User: The target is alpha-acetolactate decarboxylase from Bacteroidota.

Target sequence: MKDVMWKGELHGKIHLDTIKEKKSLYGLGPVEYLSGEVLIINGKSYKSTAVSGTTMKVEESYNINAPFFGYANIPEWREQQLPDSIRTIQQLERYLNQTTTSDKRPFMFRLAGIMQQAKIHVVNLPKGAKVSSPAEAHQGQVNYKVSNEQSDIIGFFSTEHKAIFTHHDSFLHMHLITADRKKMGHLDEMLLKKGTVKLYLPR

Starting minibinder: MVKYSEEEIKLLREAAKGDGNLSLLPEAFQLYVWRKSGGPLKFYVSPAALEDPEIYRVHLDIVREAVREIDEQEAQ

Predicted structure:
């Protein structure tokens, strides 16, 4: 190919403000050039960018370009208590696989509750970096810890679309935002606090 | 069982040819996601992102699987 194949991931092709219906809008994806993370929760759009190894900036904005973006308008959710035995990402993955039908995937879901522990990251690709593998897309990525914080998680579950909605070895792709809106990013690890977490599935 | 209209089947079959029409594949993939999820899920992927051969192949394979399922249903 004559052109660099990363133009979509670096260049961004959807401007999120052009999404017409913002009521009940949920969504997630990366910021153009892999320069941050995006989470839309109930019509409010957040962007996170790394500031330092320990701090990030989270701002409310629709003025964002994304090369990939998954989204849905979901005015009503089916709420249920997440079983206390489900605390980790792997346990959640198994649970969703066992309790939902395969003919209605992919689907979006939410969790709300206390993250006893969580690790999130914000992509922060250095300007001009070349990316030819998933590992290279994580160059400059910054990792952050969440401890005992009320948070919302928005995610996709899919068994047939690894590497598009989810990583190639996982059925899940999740972004987390803390209740104070000071931390937001891609969820890598979690330990949910028993008895505090509700699961929301599309009605 | 996922059911597509005649127009939707035409779109999926054209995109499945894999002849380099990058504008058709994002539209076909979005249709697949919407139908497979039962609505309202949408997934945008840019035509420029599909210039990556790995990303292109993954999306094309999914659309081709949808066409195979349609062909199997029609053959019954």
């Amino acid at each position: 190919m004559k052109d660099v194949m990363w133009k979509g991931e670096l260049h961004g092709k959807i401007h999120l403000d052009t999404i017409k219906e913002k009521k009940s809008l949920y969504g997630l994806g990366p910021v153009e050039y892999l320069s941050g993370e995006v989470l839309i929760i109930n019509g409010k759009s957040y962007k996170s960018t790394a500031v330092s190894g320990t701090t990030m900036k989270v701002e409310e904005s629709y003025n964002i370009n994304a090369p990939f973006f998954g989204y849905a308008n979901i005015p009503e959710w089916r709420e249920q208590q997440l079983p206390d035995s489900i605390r980790t990402i792997q346990q959640l993955e198994r649970y969703l696989n066992q309790t939902t039908t395969s003919d209605k995937r992919p689907f979006m879901f939410r969790l709300a509750g206390i993250m006893q522990q969580a690790k999130i990251h914000v992509v922060n690709l250095p300007k001009g970096a070349k990316v030819s593998s998933p590992a290279e897309a994580h160059q400059g990525q910054v990792n952050y810890k969440v401890s005992n914080e009320q948070s919302d998680i928005i995610g996709f579950f899919s068994t047939e679309h690894k590497a598009i909605f989810t990583h190639h070895d996982s059925f899940l792709h999740m972004h987390l935002i803390t209740a104070d809106r000071k931390k937001m990013g891609h969820l890598d690890e979690m330990l949910l606090k028993k008895g505090t977490v509700k699961l929301y599935l599309p009605r | 069982m996922v059911k597509y209209s005649e127009e939707e089947i035409k779109l999926l079959r054209e995109a499945a040819k894999g002849d380099g029409n990058l504008s058709l594949l994002p539209e076909a993939f979005q249709l697949y996601v919407w139908r497979k999820s039962g609505g309202p899920l949408k997934f945008y992927v840019s035509p420029a992102a599909l210039e990556d051969p790995e990303i292109y192949r993954v999306h094309l394979d999914i659309v081709r699987e949808a066409v195979r399922e349609i062909d199997e249903q029609e053959a019954q």

All structures and binding outcomes here are computed, and no binder has been made or tested. What does K36A do to the starting design?

Expert: It is predicted to be very harmful. Lys36, in the binder's second helix, rests against the target's Pro106, and with alanine no reliable binding pose emerges. This design may depend on the long side chain's reach, though that contact hardly explains so large a drop. The start remains the running best.

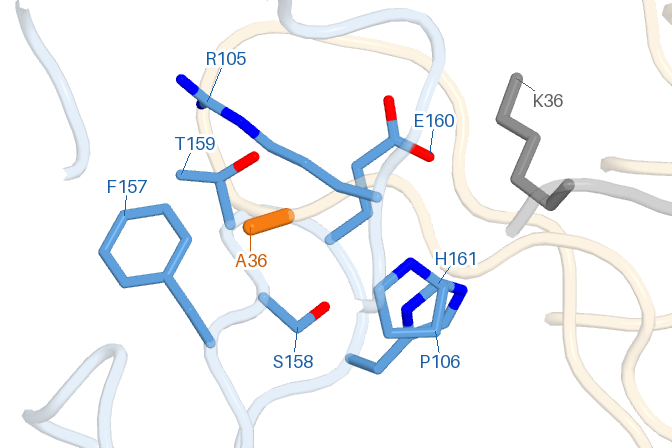
K36A overlaid on the earlier pose near target Pro106 and Glu160, with the old side chain gray, the new one orange and target residues blue. Throughout, dashed lines are the polar contacts of just the one model drawn; the text counts only contacts that most of the models share.

User: What about Y32V/K42R?

Expert: By the score it is far inferior, and its placement is uncertain. The binder's Tyr32, in the second helix, hydrogen-bonds to target His161, which valine's side chain cannot do. Lys42, in the binder's strand, pairs backbones with target Tyr71, which arginine could in principle preserve. Neither replacement can be blamed alone.

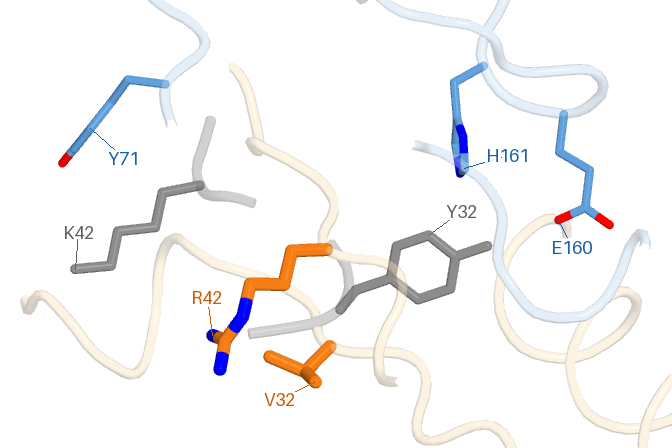
Y32V/K42R overlaid on the earlier pose, with target Tyr71, Glu160 and His161.

User: And K36A/L41I/Y44F?

Expert: This too is predicted to be very harmful, leaving no dependable pose. At the start, the binder's loop residue Leu41 meets target Pro106 and Phe156, and its strand residue Tyr44 hydrogen-bonds to the backbone of target Lys13. Phenylalanine lacks that hydroxyl, but K36A alone already causes a comparable drop.

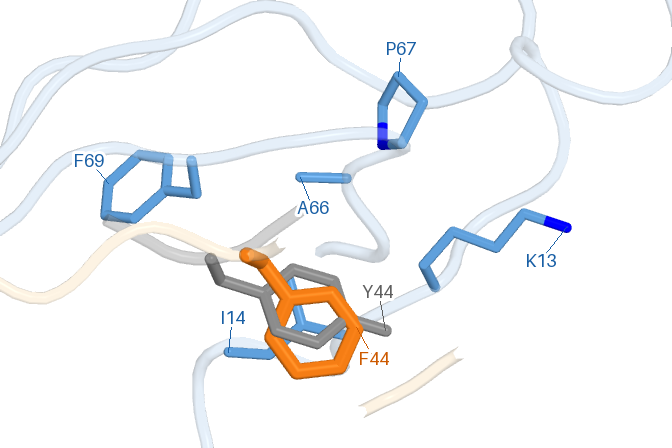
Y44F beside target Lys13, Ile14, Pro67 and Phe69.

User: How does H59Y fare?

Expert: It is predicted to be helpful and becomes the running best. In the binder's fourth helix, histidine and tyrosine both lie against target Ile164, and the larger ring may cover that hydrophobic side chain better. Elsewhere, binder Lys36 gains a salt bridge to target Glu160.

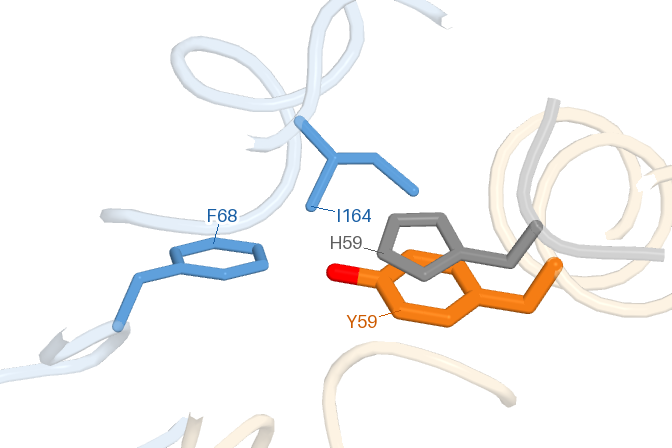
H59Y with target Phe68 and Ile164.

User: What happens with S37L?

Expert: The variant is far inferior by the score. Ser37, in the binder's second helix, only grazes target Pro106, and with leucine the complex cannot be placed with confidence. There may be too little room for the bulkier side chain.

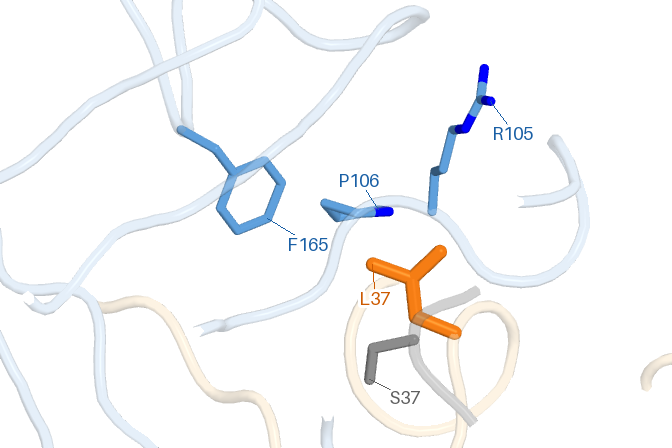
S37L near target Arg105, Pro106 and Phe165.

User: What does Y44I do?

Expert: It is predicted to be harmless, with no gain, so Tyr44 stays. Isoleucine gives up the hydrogen bond to target Lys13 but keeps contact with Ile14 and adds packing with Phe69 and Tyr71. The backbone pairing with Phe69 survives, suggesting that hydrophobic contact can stand in for the hydroxyl's bond.

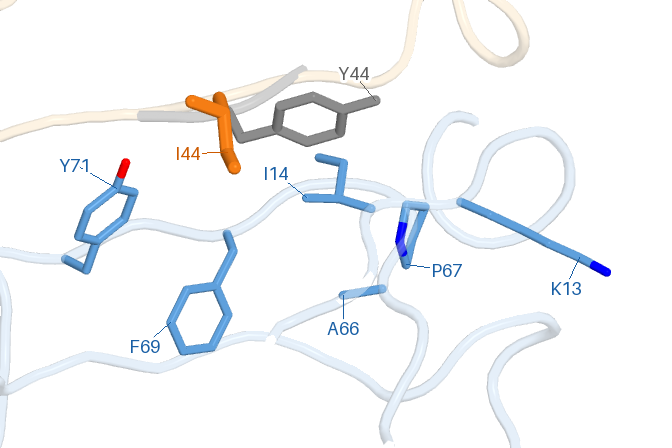
Y44I among target Lys13, Ile14, Phe69 and Tyr71.

User: And L41F?

Expert: The score is about level, and Leu41 stays. Leucine already sits against the target's Pro106, Phe156 and Phe165, and phenylalanine additionally reaches Gly70 and Met108. This hydrophobic patch seems to accept a ring without rewarding the extra bulk.

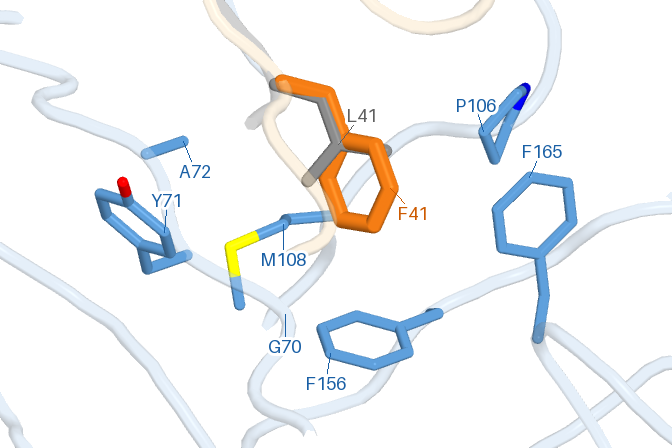
L41F with target Gly70, Pro106, Met108, Phe156 and Phe165.

User: How about K42F/A49E/V58P?

Expert: That combination is predicted to be harmful. The binder's Phe42 keeps the pairing with target Tyr71, and Pro58 meets target Ile164 as valine does. In the third helix, position 49 trades a glancing contact with target Phe68 for others with Asp3, Val4 and Pro67. Proline may strain the fourth helix, or glutamate may be unwelcome near Asp3, but neither is isolated.

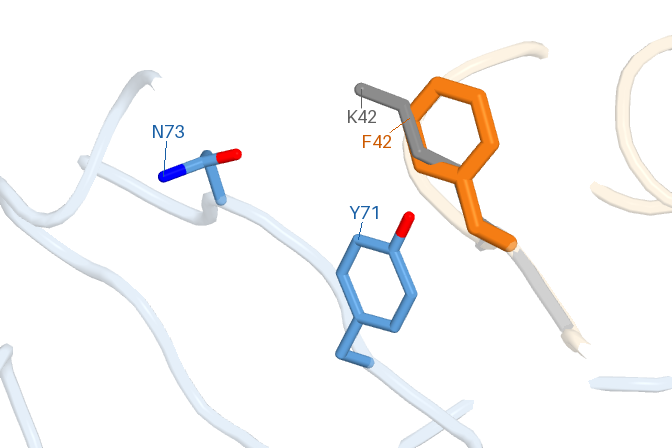
K42F next to target Tyr71 and Asn73.

User: What comes of K36A/A49M?

Expert: It is far inferior by the score, with no trustworthy pose. Alanine removes the binder's salt bridge to target Glu160, while methionine adds bulk where Ala49 just brushes target Phe68. The earlier K36A result makes that replacement a suspect, but methionine's share is unknown.

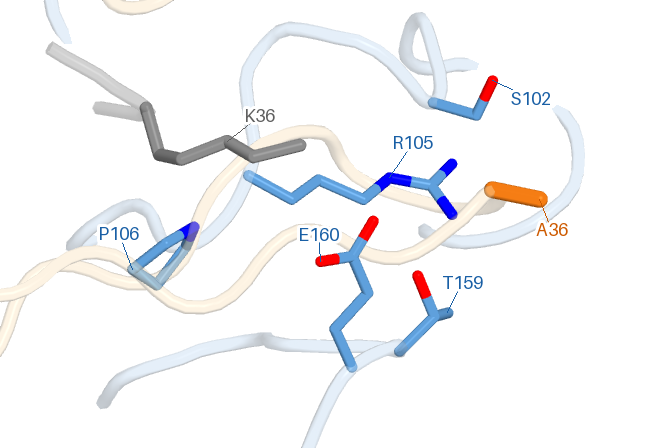
K36A overlaid on the earlier pose, with target Arg105, Pro106 and Glu160.

User: And M1H/E54L?

Expert: The pair is predicted to be harmful. The binder's first residue has no lasting target contact in either form. Glu54, in its fourth helix, forms a salt bridge with target Lys7, whereas leucine only skims Ser133. Losing that charge pair is a plausible cause, though M1H could contribute.

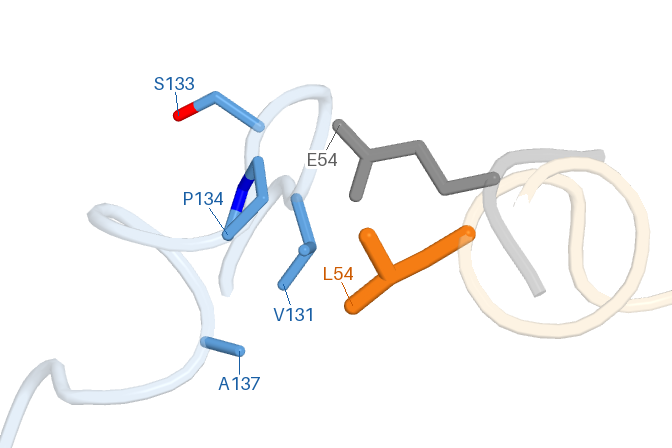
E54L near target Ser133 and Pro134, with the old binder overlaid on the new pose.

User: What does V33L/F43I/I62Y give?

Expert: A variant that is inferior by the score. In the binder's strand, Phe43 spans the target's Phe68, Phe69, Gly70, Ile164 and Phe165, while isoleucine retains only Phe68 and Phe165. In the second helix, Leu33 adds target Pro106 to valine's contact with Phe165. In the fourth, Tyr62 leaves target Ile164 and hydrogen-bonds to the backbone of Glu160 and His161, and the binder's Lys36 salt bridge disappears. The losses may outweigh these new bonds.

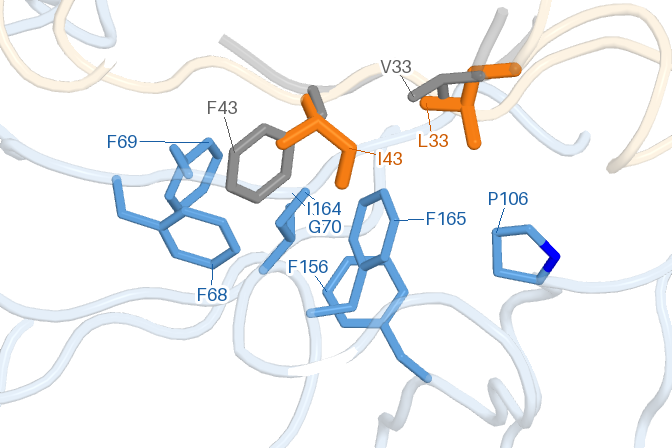
V33L/F43I with target Phe68, Phe69, Pro106, Ile164 and Phe165.

User: And V2A/V33Q/I62V?

Expert: It is predicted to be harmful. Binder position 2 makes no consistent contact either way. Gln33 still meets target Phe165, but brings a polar amide to a hydrophobic surface, and Val62 touches His161 instead of Ile164. The binder shifts, and its Phe43 loses target Phe69 and Ile164 while gaining Phe156. A poorer fit around Ile164 and Phe165 may be responsible.

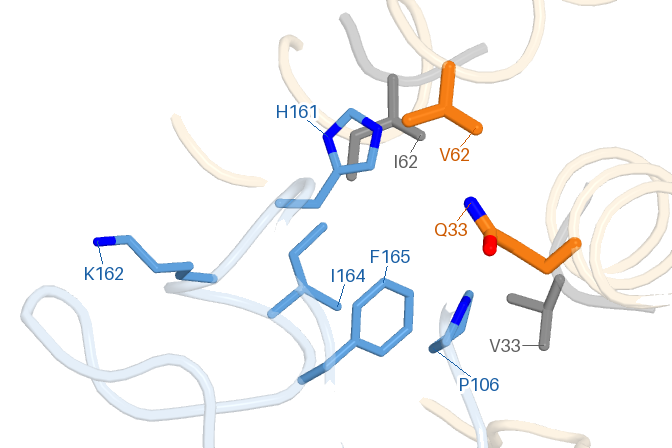
V33Q/I62V near target His161, Ile164 and Phe165.

User: How does V33A/F43L/A48P do?

Expert: By the score it is far inferior, and no pose is convincing. Binder positions 33 and 43 both shrink where they cover target Phe165. Proline also enters the third helix, where Ala48 lightly contacts target His11 and Gly12. Thinner hydrophobic packing is a reasonable guess, but proline could matter too.

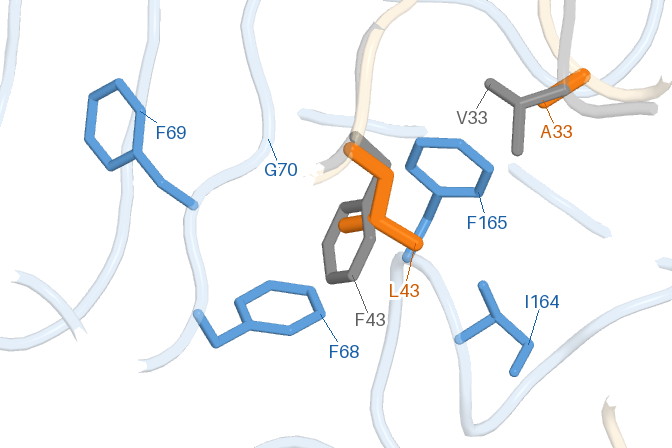
V33A/F43L with target Phe68, Phe69, Ile164 and Phe165.

User: What about S46N/Y59E?

Expert: This is predicted to be very harmful, with the binder's position left unresolved. Its Ser46, in the loop after the strand, sits against target Gly12, where asparagine may be too large. Glu59 replaces the ring lying on target Ile164 with a charge. Either could account for the drop.

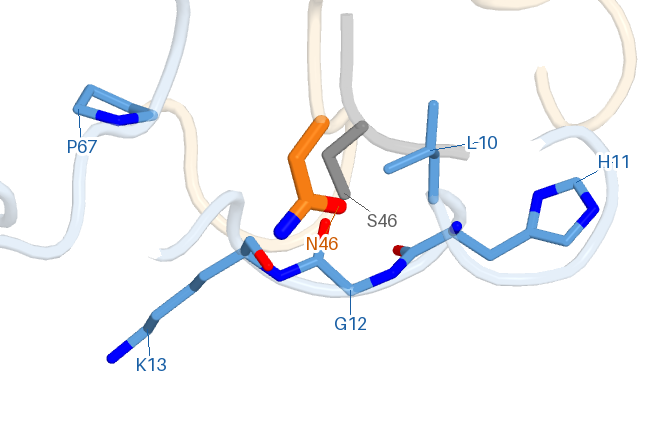
S46N near target His11, Gly12 and Pro67.

User: And P26A/F43Y/A49V?

Expert: It is far superior by the score, and all three replacements pass into the running best. The binder's Val49 settles against target Pro67, where alanine only grazed Phe68, and Ser46 gains a hydrogen bond to the backbone of target Gly12. Tyr43 keeps a ring on the target's Phe69, Ile164 and Phe165, though contact with Phe68 and Gly70 fades, as does binder Ile62's with Ile164. Position 26, in the second helix, has no regular contact either way. Better seating around Pro67 may help, but no replacement can take sole credit.

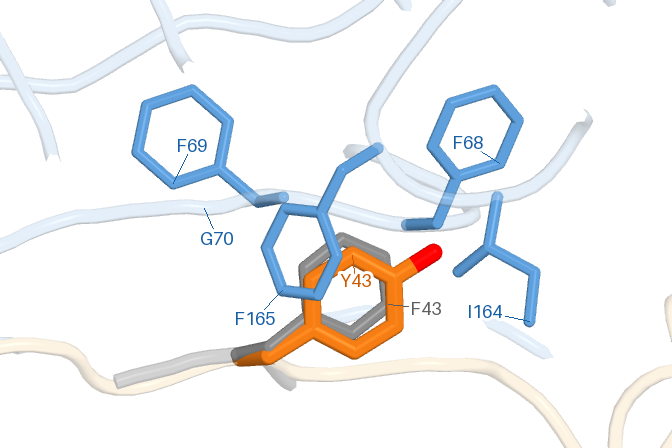
F43Y among target Phe68, Phe69, Gly70, Ile164 and Phe165.

User: What does E27D/P47T change?

Expert: It is predicted to be harmless but no better, and is not kept. In the binder's second helix, the shorter Asp27 loses glutamate's hydrogen bond to the backbone of target Met1. Position 47, in the third helix, swaps a faint contact with target Glu9 for one with His11. Binder Tyr43 regains target Phe68 and Gly70, so the changes may be minor or may offset each other.

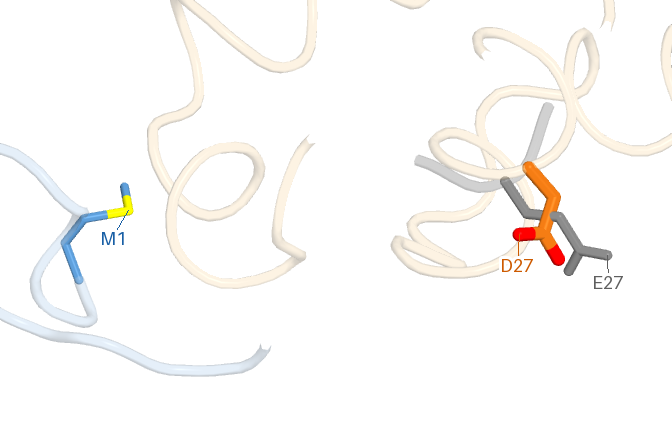
E27D beside target Met1.

User: How about S46P?

Expert: The replacement is predicted to be very harmful. Binder Ser46 hydrogen-bonds to the backbone of target Gly12 and pairs its own backbone with Pro67. Proline, which has neither a hydroxyl nor a backbone NH, loses both bonds. The pose moves, taking binder Tyr44 and Val49 off target Pro67, and Val45 off Phe68. Serine appears to anchor this end of the strand.

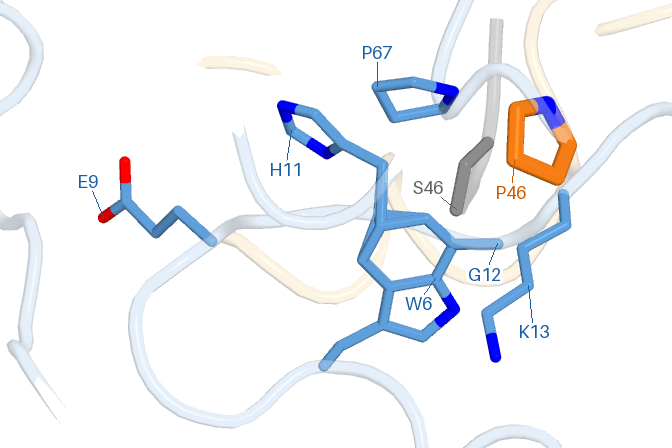
S46P with target Gly12, Lys13 and Pro67.

User: And K36A/P40I?

Expert: It is superior by the score and becomes the running best. By now the binder's Lys36 has no salt bridge and only skims target Asp103 through Pro106, and alanine keeps most of that light contact. In the loop before the strand, Pro40 brushes target Tyr71, Ala72 and Asn73, while isoleucine reaches Ile74 in place of Asn73. The pose shifts, and these weak contacts do not explain the gain. Given its earlier results, K36A seems to depend on the surrounding sequence.

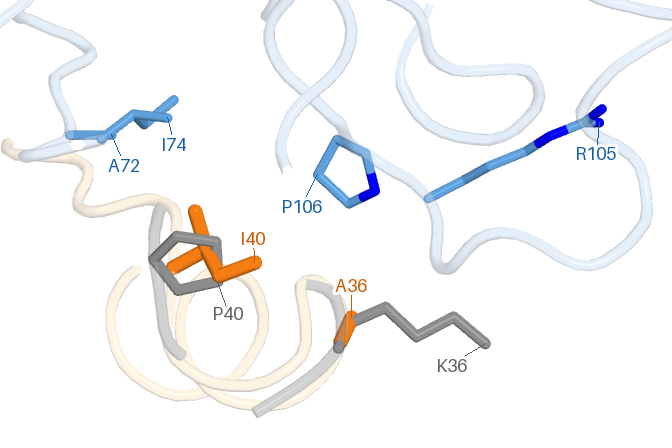
K36A/P40I near target Ala72, Ile74, Arg105 and Pro106.

User: Which design is best overall?

Expert: The one carrying P26A/K36A/P40I/F43Y/A49V/H59Y. It is far superior to the start by the score, and its interface is predicted with confidence.

Final sequence: MVKYSEEEIKLLREAAKGDGNLSLLAEAFQLYVWRASGGILKYYVSPAVLEDPEIYRVYLDIVREAVREIDEQEAQ

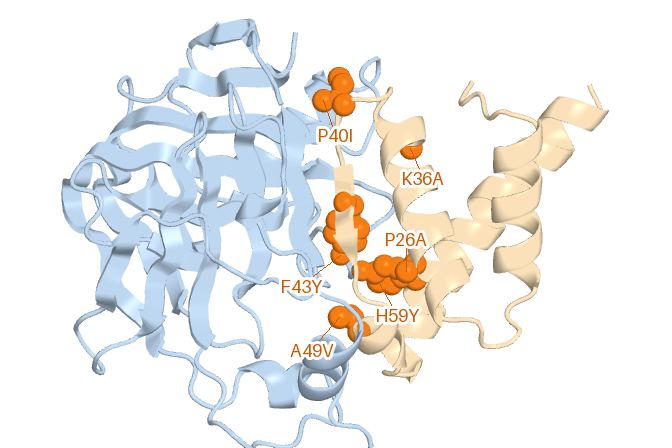
The whole final complex, with the target pale blue, the binder pale orange and side chains that differ from the start as orange spheres.

User: What does this target want from a binder?

Expert: The predictions favor backbone pairing from binder positions 42, 44 and 46 to the target's Tyr71, Phe69 and Pro67. Serine suits position 46, where it also bonds to target Gly12, and either tyrosine or isoleucine serves at 44.

They also favor hydrophobic cover for target Ile164 and Phe165, with aromatic rings at binder positions 29, 43 and 59, valines at 33 and 58, and leucine or phenylalanine at 41. Tyrosine is preferred to histidine at 59. The best design also has Val49 against target Pro67 and Ile62 against His161.

The clearest things to avoid are proline at binder position 46 and leucine at 37. Aliphatic residues at 43, polar ones at 33, glutamate at 59 and loss of Glu54 are also suspect, though seen only in combinations. Lys36 is predicted to matter in the starting design but is dispensable in the final one, so that position needs judging in context.